Changing a minibinder against bacterial queuine tRNA-ribosyltransferase

The target is a bacterial queuine tRNA-ribosyltransferase, or part of one: MYDTIEWTANLMPQGKIRYLMGVGTPEDLLEGIARGVDIFDYVMPTRNARNGTLFTHFGRVNVKSKRFALSDLPIDSACDCYACKHFSLGYINHLFRANEILFARLASIHNIAFYLDLMKCAREAIILGRFMAFKNERLNAMKGADL

The starting design is a 94-residue minibinder: GDDDDDDVTLHIQVFRDPDGDRIVFAMVVIDDDDDDDLKVLLFIFRLSAADARNRDVVRRIADIFVDRVREVFPGISDDDLDDIRRRFLDAALN

A model of the two together, with the target as the first chain:
């Protein structure tokens, strides 16, 4: 999975800097940090939000699925972003199917909040010396069935 | 239209791991009026404690960060880039 990663040593006196570019799913971020990447950058693909794919603490959700049409649940029960606080999956499914501009905005708000929370939790785990346990716990939780 | 302004937000966290390495998490979010989606760049780096005290190393990383912001968001203004660079340096050096 990471065998195509490009490594460069162009910034530091003495020794190599490990630079990971263009790979940035939540799993990629956690594994990159675990593998000792010194520099990592990631452009969040707008395609995921437009295609209805949202990240959650329990796996990815595709909100265009008809199974959500009548759902009263939020995108992610563990998220407190504006979209999760105020809108149900059923309503978001409706926005997607109606091609409403608000859909893309709410999906992006949620995916950004997901990444900010992931980074905050990773920071806390690193400070406490618990990152490997945190990574394994979070990756296991995110292996939930795609909905 | 002359109301095509993008809104640029920088989220930045700076901390140390148990080995004393400095770690920076940075996220740039751009609200592009021409697009339904927000645009996002995540940038993470780790420096030894010695390198974190070296202003030349930190300035070089800030330049890489700003160059990537410009590459990913070619419409970003020079004023916004200067602000992002200044805020990155303030966080990463302090």
């Amino acid at each position: 999975m990471y065998d195509t990663i490009e490594w460069t040593a162009n910034l530091m006196p003495q020794g190599k800097i490990r630079y990971l570019m263009g790979v940035g799913t939540p799993e990629d971020l956690l594994e990159g940090i675990a593998r000792g990447v010194d520099i990592f950058d990631y452009v969040m693909p707008t395609r995921n939000a437009r295609n209805g794919t949202l990240f959650t603490h329990f796996g990815r959700v595709n909100v265009k699925s008809k199974r959500f049409a009548l759902s009263d649940l939020p995108i992610d029960s563990a998220c407190d972003c504006y979209a999760c606080k105020h809108f149900s999956l059923g309503y978001i499914n409706h926005l997607f199917r109606a091609n409403e501009i608000l859909f893309a905005r709410l999906a992006s708000i949620h995916n950004i909040a997901f990444y900010l929370d992931l980074m905050k939790c990773a920071r806390e785990a690193i400070i406490l010396g618990r990152f490997m346990a945190f990574k394994n716990e979070r990756l296991n939780a995110m292996k939930g069935a795609d909905l | 239209g002359d109301d095509d302004d993008d809104d640029v937000t920088l989220h930045i966290q700076v901390f140390r791991d148990p080995d004393g390495d400095r770690i920076v998490f940075a996220m740039v979010v751009i609200d592009d009026d021409d697009d339904d989606d927000l645009k996002v760049l995540l940038f993470i780096f780790r420096l030894s404690a010695a390198d974190a005290r070296n202003r030349d190393v930190v300035r070089r990383i800030a330049d890489i960060f700003v160059d990537r912001v410009r590459e990913v968001f070619p419409g970003i203004s020079d004023d916004d880039l200067d602000d992002i660079r200044r805020r990155f340096l303030d966080a990463a050096l302090n």

Its third strand pairs with the target's backbone from D38 to M44. Its first two strands cover a target helix around I112, M119 and R123, while its second helix lies by target M12 and D41. All structures and effects here come from computation and interface scoring, with no experiment behind them. Each design is compared with the parent sequence, the best so far, and changes always refer to binder residues.

1. With F25→V, L42→Y, R60→L and I61→F, predicted affinity falls sharply. In the second strand, F25 lies against target M119 and R123, whereas the shorter valine finds no lasting partner. Binder Y42 keeps the leucine's contacts, but helix positions 60 and 61 move toward target I17 as the binder shifts. Lost helix coverage is a plausible cause, though no change is isolated.

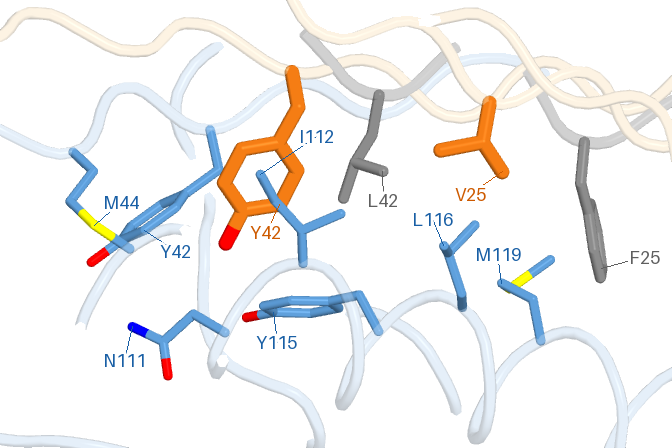
L42→Y and F25→V near target Y42, Y115 and M119, with old side chains gray, new ones orange and target residues blue. Here and below, any dashes link polar atoms that lie close in one sampled model; only those that persist from model to model count as bonds in the text.

2. R68→I is expected to hurt. The arginine, on the second helix, forms a salt bridge with target D41. Isoleucine touches target W7 instead and cannot pair with an acid, which probably explains the loss.

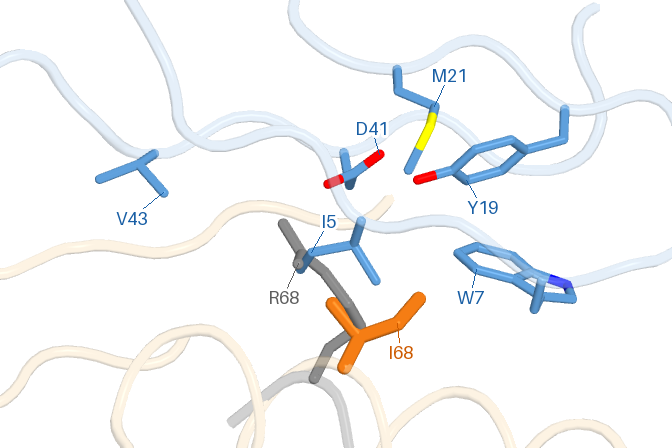
R68→I beside target W7 and D41.

3. V57→I leaves computed binding about level. Valine on the second helix rests against target M12, and isoleucine loses that contact, suggesting it matters little. The parent sequence stays.

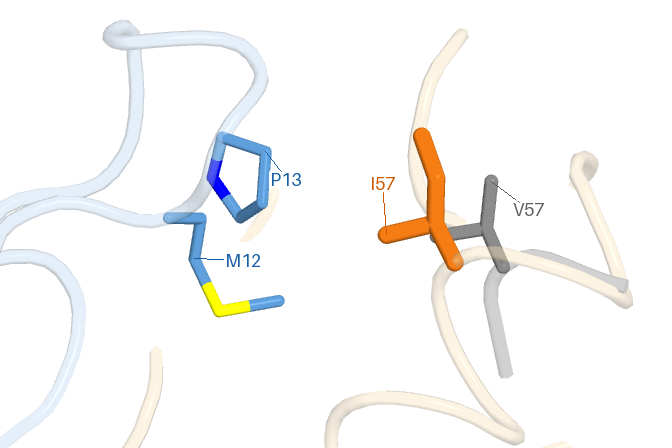
V57→I beside target M12 and P13.

4. The design combining D17→P, L38→H, F45→E and R68→M is far inferior by the score. It cannot be placed reliably, so its contacts are unknown. It removes the salt bridge to target D41 and puts polar groups where binder L38 meets target I112 and binder F45 meets target I39. Proline may also disturb the first strand.

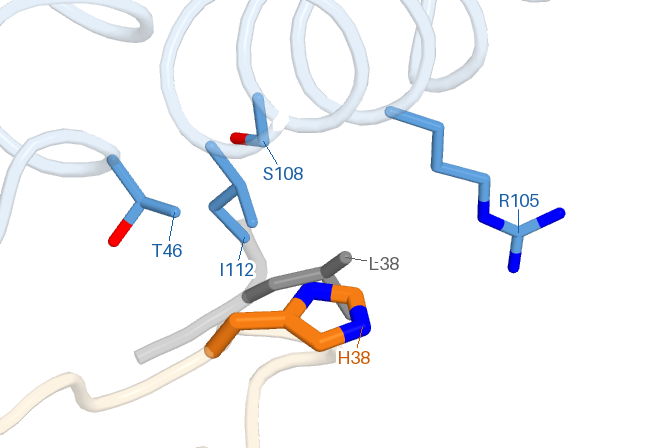
L38→H among target R105, S108 and I112.

5. Predicted affinity falls with H11→K, V40→I and I44→W. In the third strand, tryptophan reaches additional target residues, I33 and I126, and I40 keeps the valine's contacts. However, K11 loses the histidine's hold on target L116, and other contacts along that helix disappear. The larger side chains may crowd the interface.

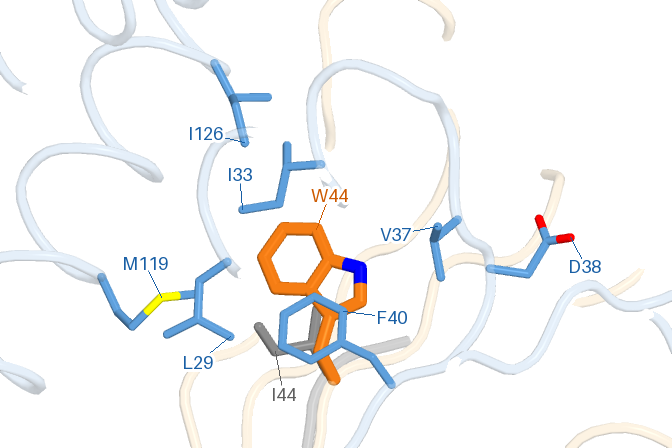
I44→W among target I33, F40, M119 and I126.

6. D37→A is expected to help, and becomes the parent sequence. This loop position still touches target T46 but gives up a salt bridge to target R50. Meanwhile binder L38 gains a backbone hydrogen bond to target S108, and binder F25 reaches target A122. A small neutral residue may let the acidic loop settle better.

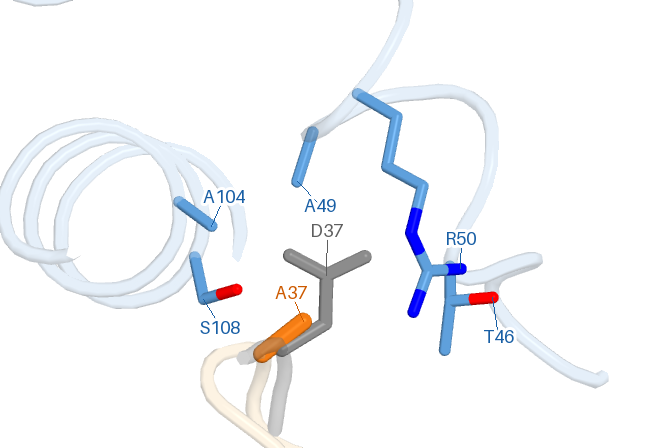
D37→A near target T46, R50 and S108.

7. Computed binding goes down with R68→Q. Glutamine hydrogen-bonds to target D41, but loses the salt bridge and the arginine's contact with target M21. Together with the isoleucine result, this suggests that positive charge matters here.

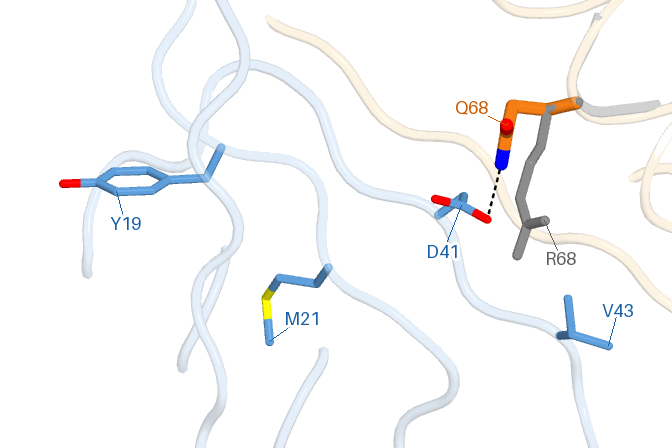
R68→Q beside target M21 and D41.

8. L41→F, L42→I and R46→K give a design that is superior by the score, and all are carried forward. Along the third strand, F41 adds target V43 to the leucine's contact with target D41. I42 touches fewer neighbors but still meets target Y115 and M119, while K46 leaves target G36. Both retain their backbone pairing. The ring's wider coverage may contribute, but the credit cannot be divided.

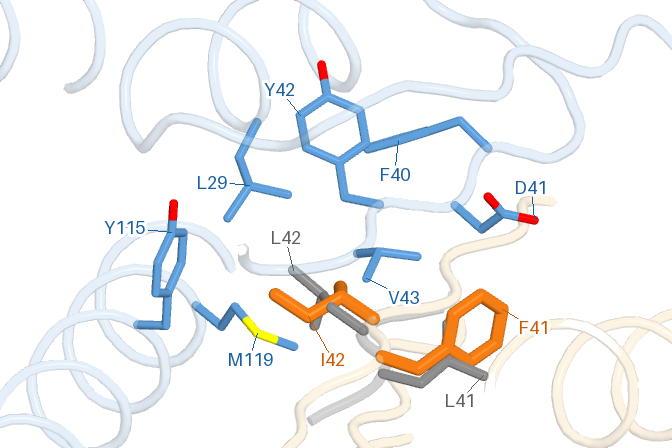
L42→I and L41→F near target D41, V43, Y115 and M119.

9. F15→Y, F41→Y and I42→V are expected to hurt badly. Binder Y41 gains a hydrogen bond to target D41. However, Y15 in the first strand loses target I126 and I127, and V42 no longer reaches target Y115 or M119. The lost hydrophobic contact probably outweighs the new bond.

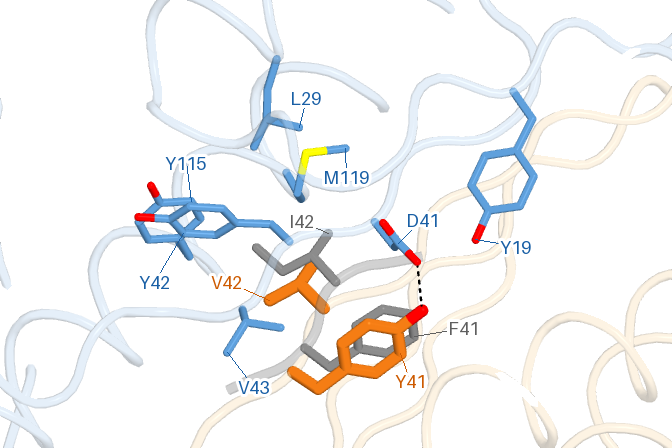
I42→V and F41→Y near target D41, Y115 and M119.

10. Predicted affinity rises with V40→A, making this the parent sequence. Alanine preserves the backbone pairing with target M44 and still touches target M44 and I112, while binder L38 now reaches target I109. A methyl group seems sufficient here and may allow a closer fit.

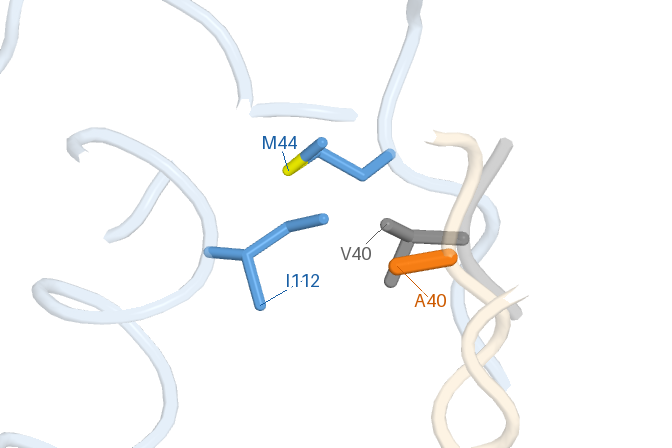
V40→A beside target M44 and I112.

11. F25→M makes little difference to the score and is not kept. Methionine holds on to target M119 but loses the ring's contacts with target A122 and R123. A long, flexible hydrophobic side chain apparently serves about as well.

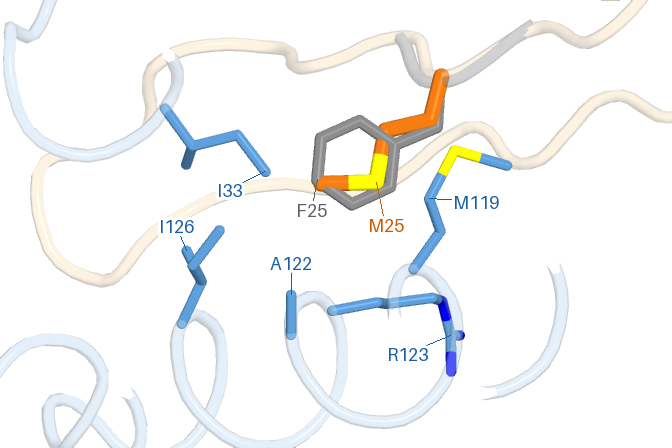
F25→M near target M119, A122 and R123.

12. With I23→F, K39→D and K46→R, computed binding hardly moves, so the parent sequence stands. In the second strand, F23 rests against target I126, which isoleucine only grazes. In the third, D39 gains a salt bridge to target R50, and R46 gains one to target D38. Binder L38 loses its hydrogen bond to target S108. The cost of taking charged groups out of water may offset the new pairs.

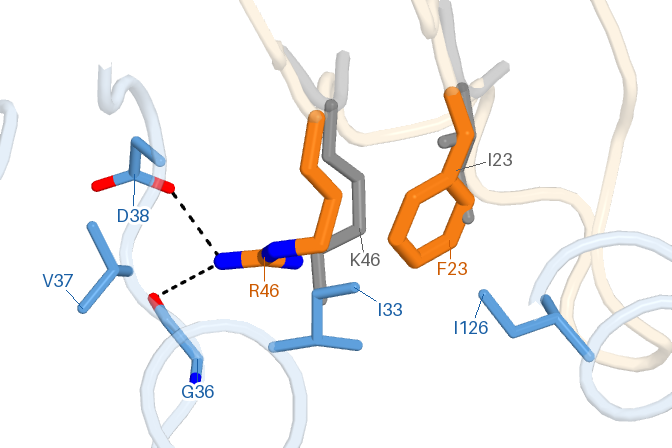
K46→R and I23→F near target G36, D38 and I126.

13. Computed binding goes up with I23→F, F25→M, D36→P and F45→S, which together form the next parent sequence. F23 again meets target I126, and M25 keeps only target M119. In the loop, proline adds target A104 to the aspartate's contact with target I101, while S45 largely gives up the ring's contact with target I39. F25→M is neutral alone, hinting that the benefit lies in the other changes or their combination.

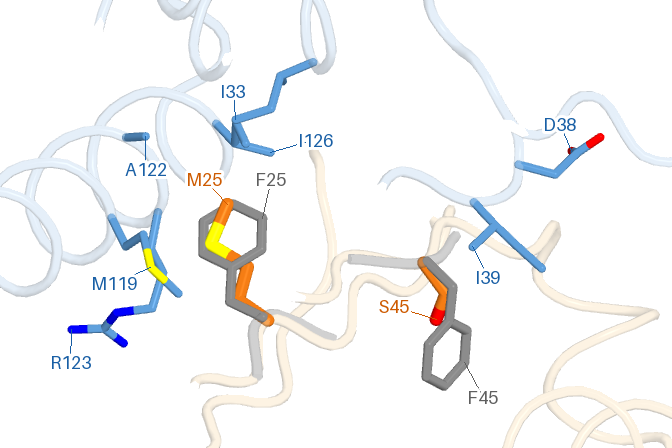
F25→M and F45→S near target I39, M119 and R123.

14. A26→F is expected neither to help nor to hurt, and is dropped. Alanine in the second strand only brushes target M119, and the ring finds no consistent partner, probably because it points away from the target.

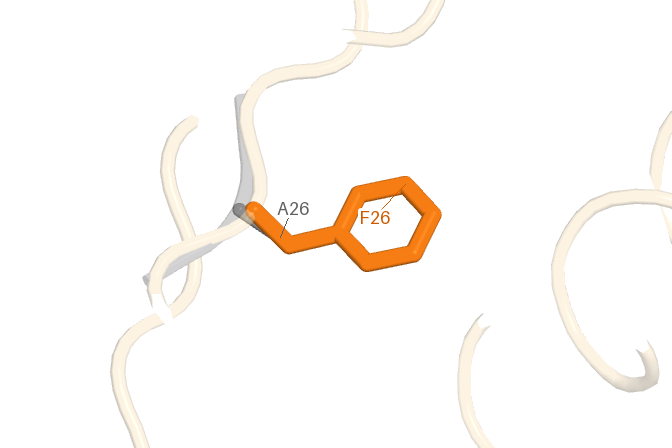
A26→F, with no target residue close enough to draw.

15. Predicted affinity falls steeply with Q13→R, A26→K and R68→Y. In the first strand, Q13 hydrogen-bonds to target R123, whereas arginine makes no lasting contact and may be repelled. K26 also finds no partner, and Y68 trades the salt bridge to target D41 for contact with target I39. The binder shifts, and its A40 loses the backbone pairing with target M44.

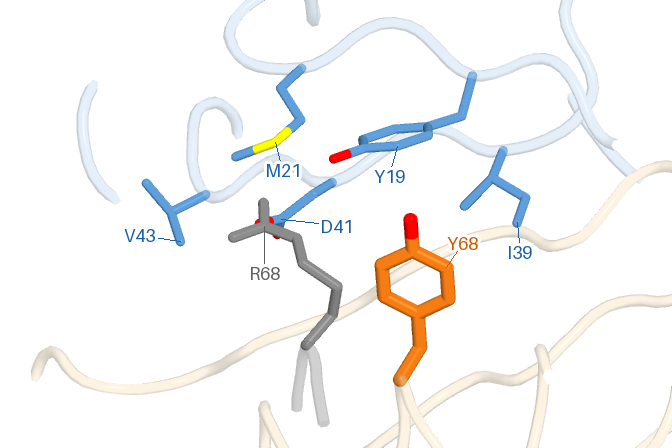
R68→Y near target I39 and D41.

16. D31→N scores about the same as the parent sequence, which is retained. The second strand's salt bridge to target R105 becomes a hydrogen bond, so a neutral polar group seems adequate here.

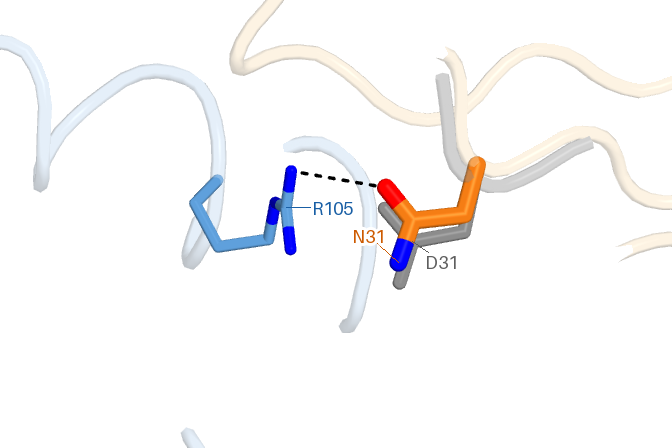
D31→N beside target R105.

17. A37→I, F43→P and I61→L produce a design far inferior by the score. I37 adds target T46, R50 and S108 to the alanine's contact with target A104, and L61 keeps target I39 while adding target L11. P43 loses the ring's contact with target I39. Proline lacks a backbone NH and fits strands poorly, so it may distort the paired strand, though it is not tested alone.

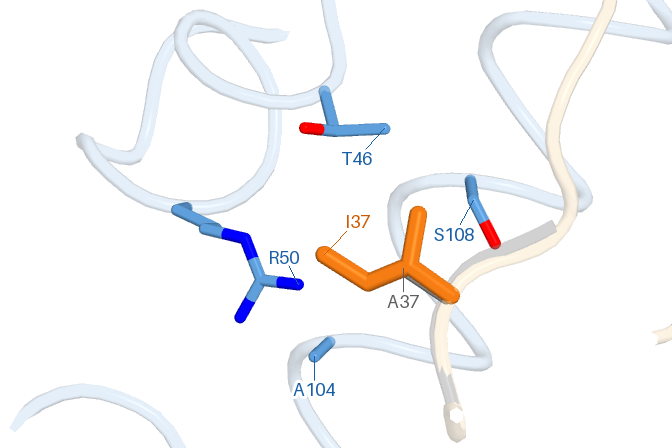
A37→I among target T46, R50, A104 and S108.

The best sequence is design 13, far superior to the start by the score and with a confidently predicted interface: GDDDDDDVTLHIQVFRDPDGDRFVMAMVVIDDDDDPALKAFIFISKLSAADARNRDVVRRIADIFVDRVREVFPGISDDDLDDIRRRFLDAALN

It carries I23→F, F25→M, D36→P, D37→A, V40→A, L41→F, L42→I, F45→S and R46→K.

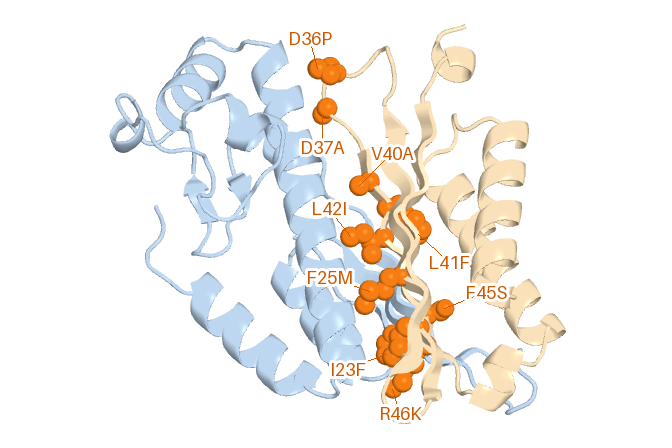
The whole final complex, with the target pale blue, the binder pale orange and side chains that differ from the start as orange spheres.

The predictions favor a binder strand that pairs through positions 40, 42, 44 and 46 with target M44, Y42, F40 and D38. Its side chains do best with alanine at 40, phenylalanine at 41 and 43, and isoleucine at 42 and 44. Hydrophobic binder residues F15, F23, M25, M27 and L38 cover the target helix from I109 to I127, with alanine preferred over aspartate at loop position 37. Among polar contacts, binder R68 against target D41 has the clearest support, and binder Q13 supplies a hydrogen bond to target R123.

The predictions argue against removing the charge at 68. Less certainly, because these changes come in groups, they disfavor valine at 25 or 42, tryptophan at 44, arginine at 13 and proline within the paired strand. Additional salt bridges alone do not ensure higher predicted affinity.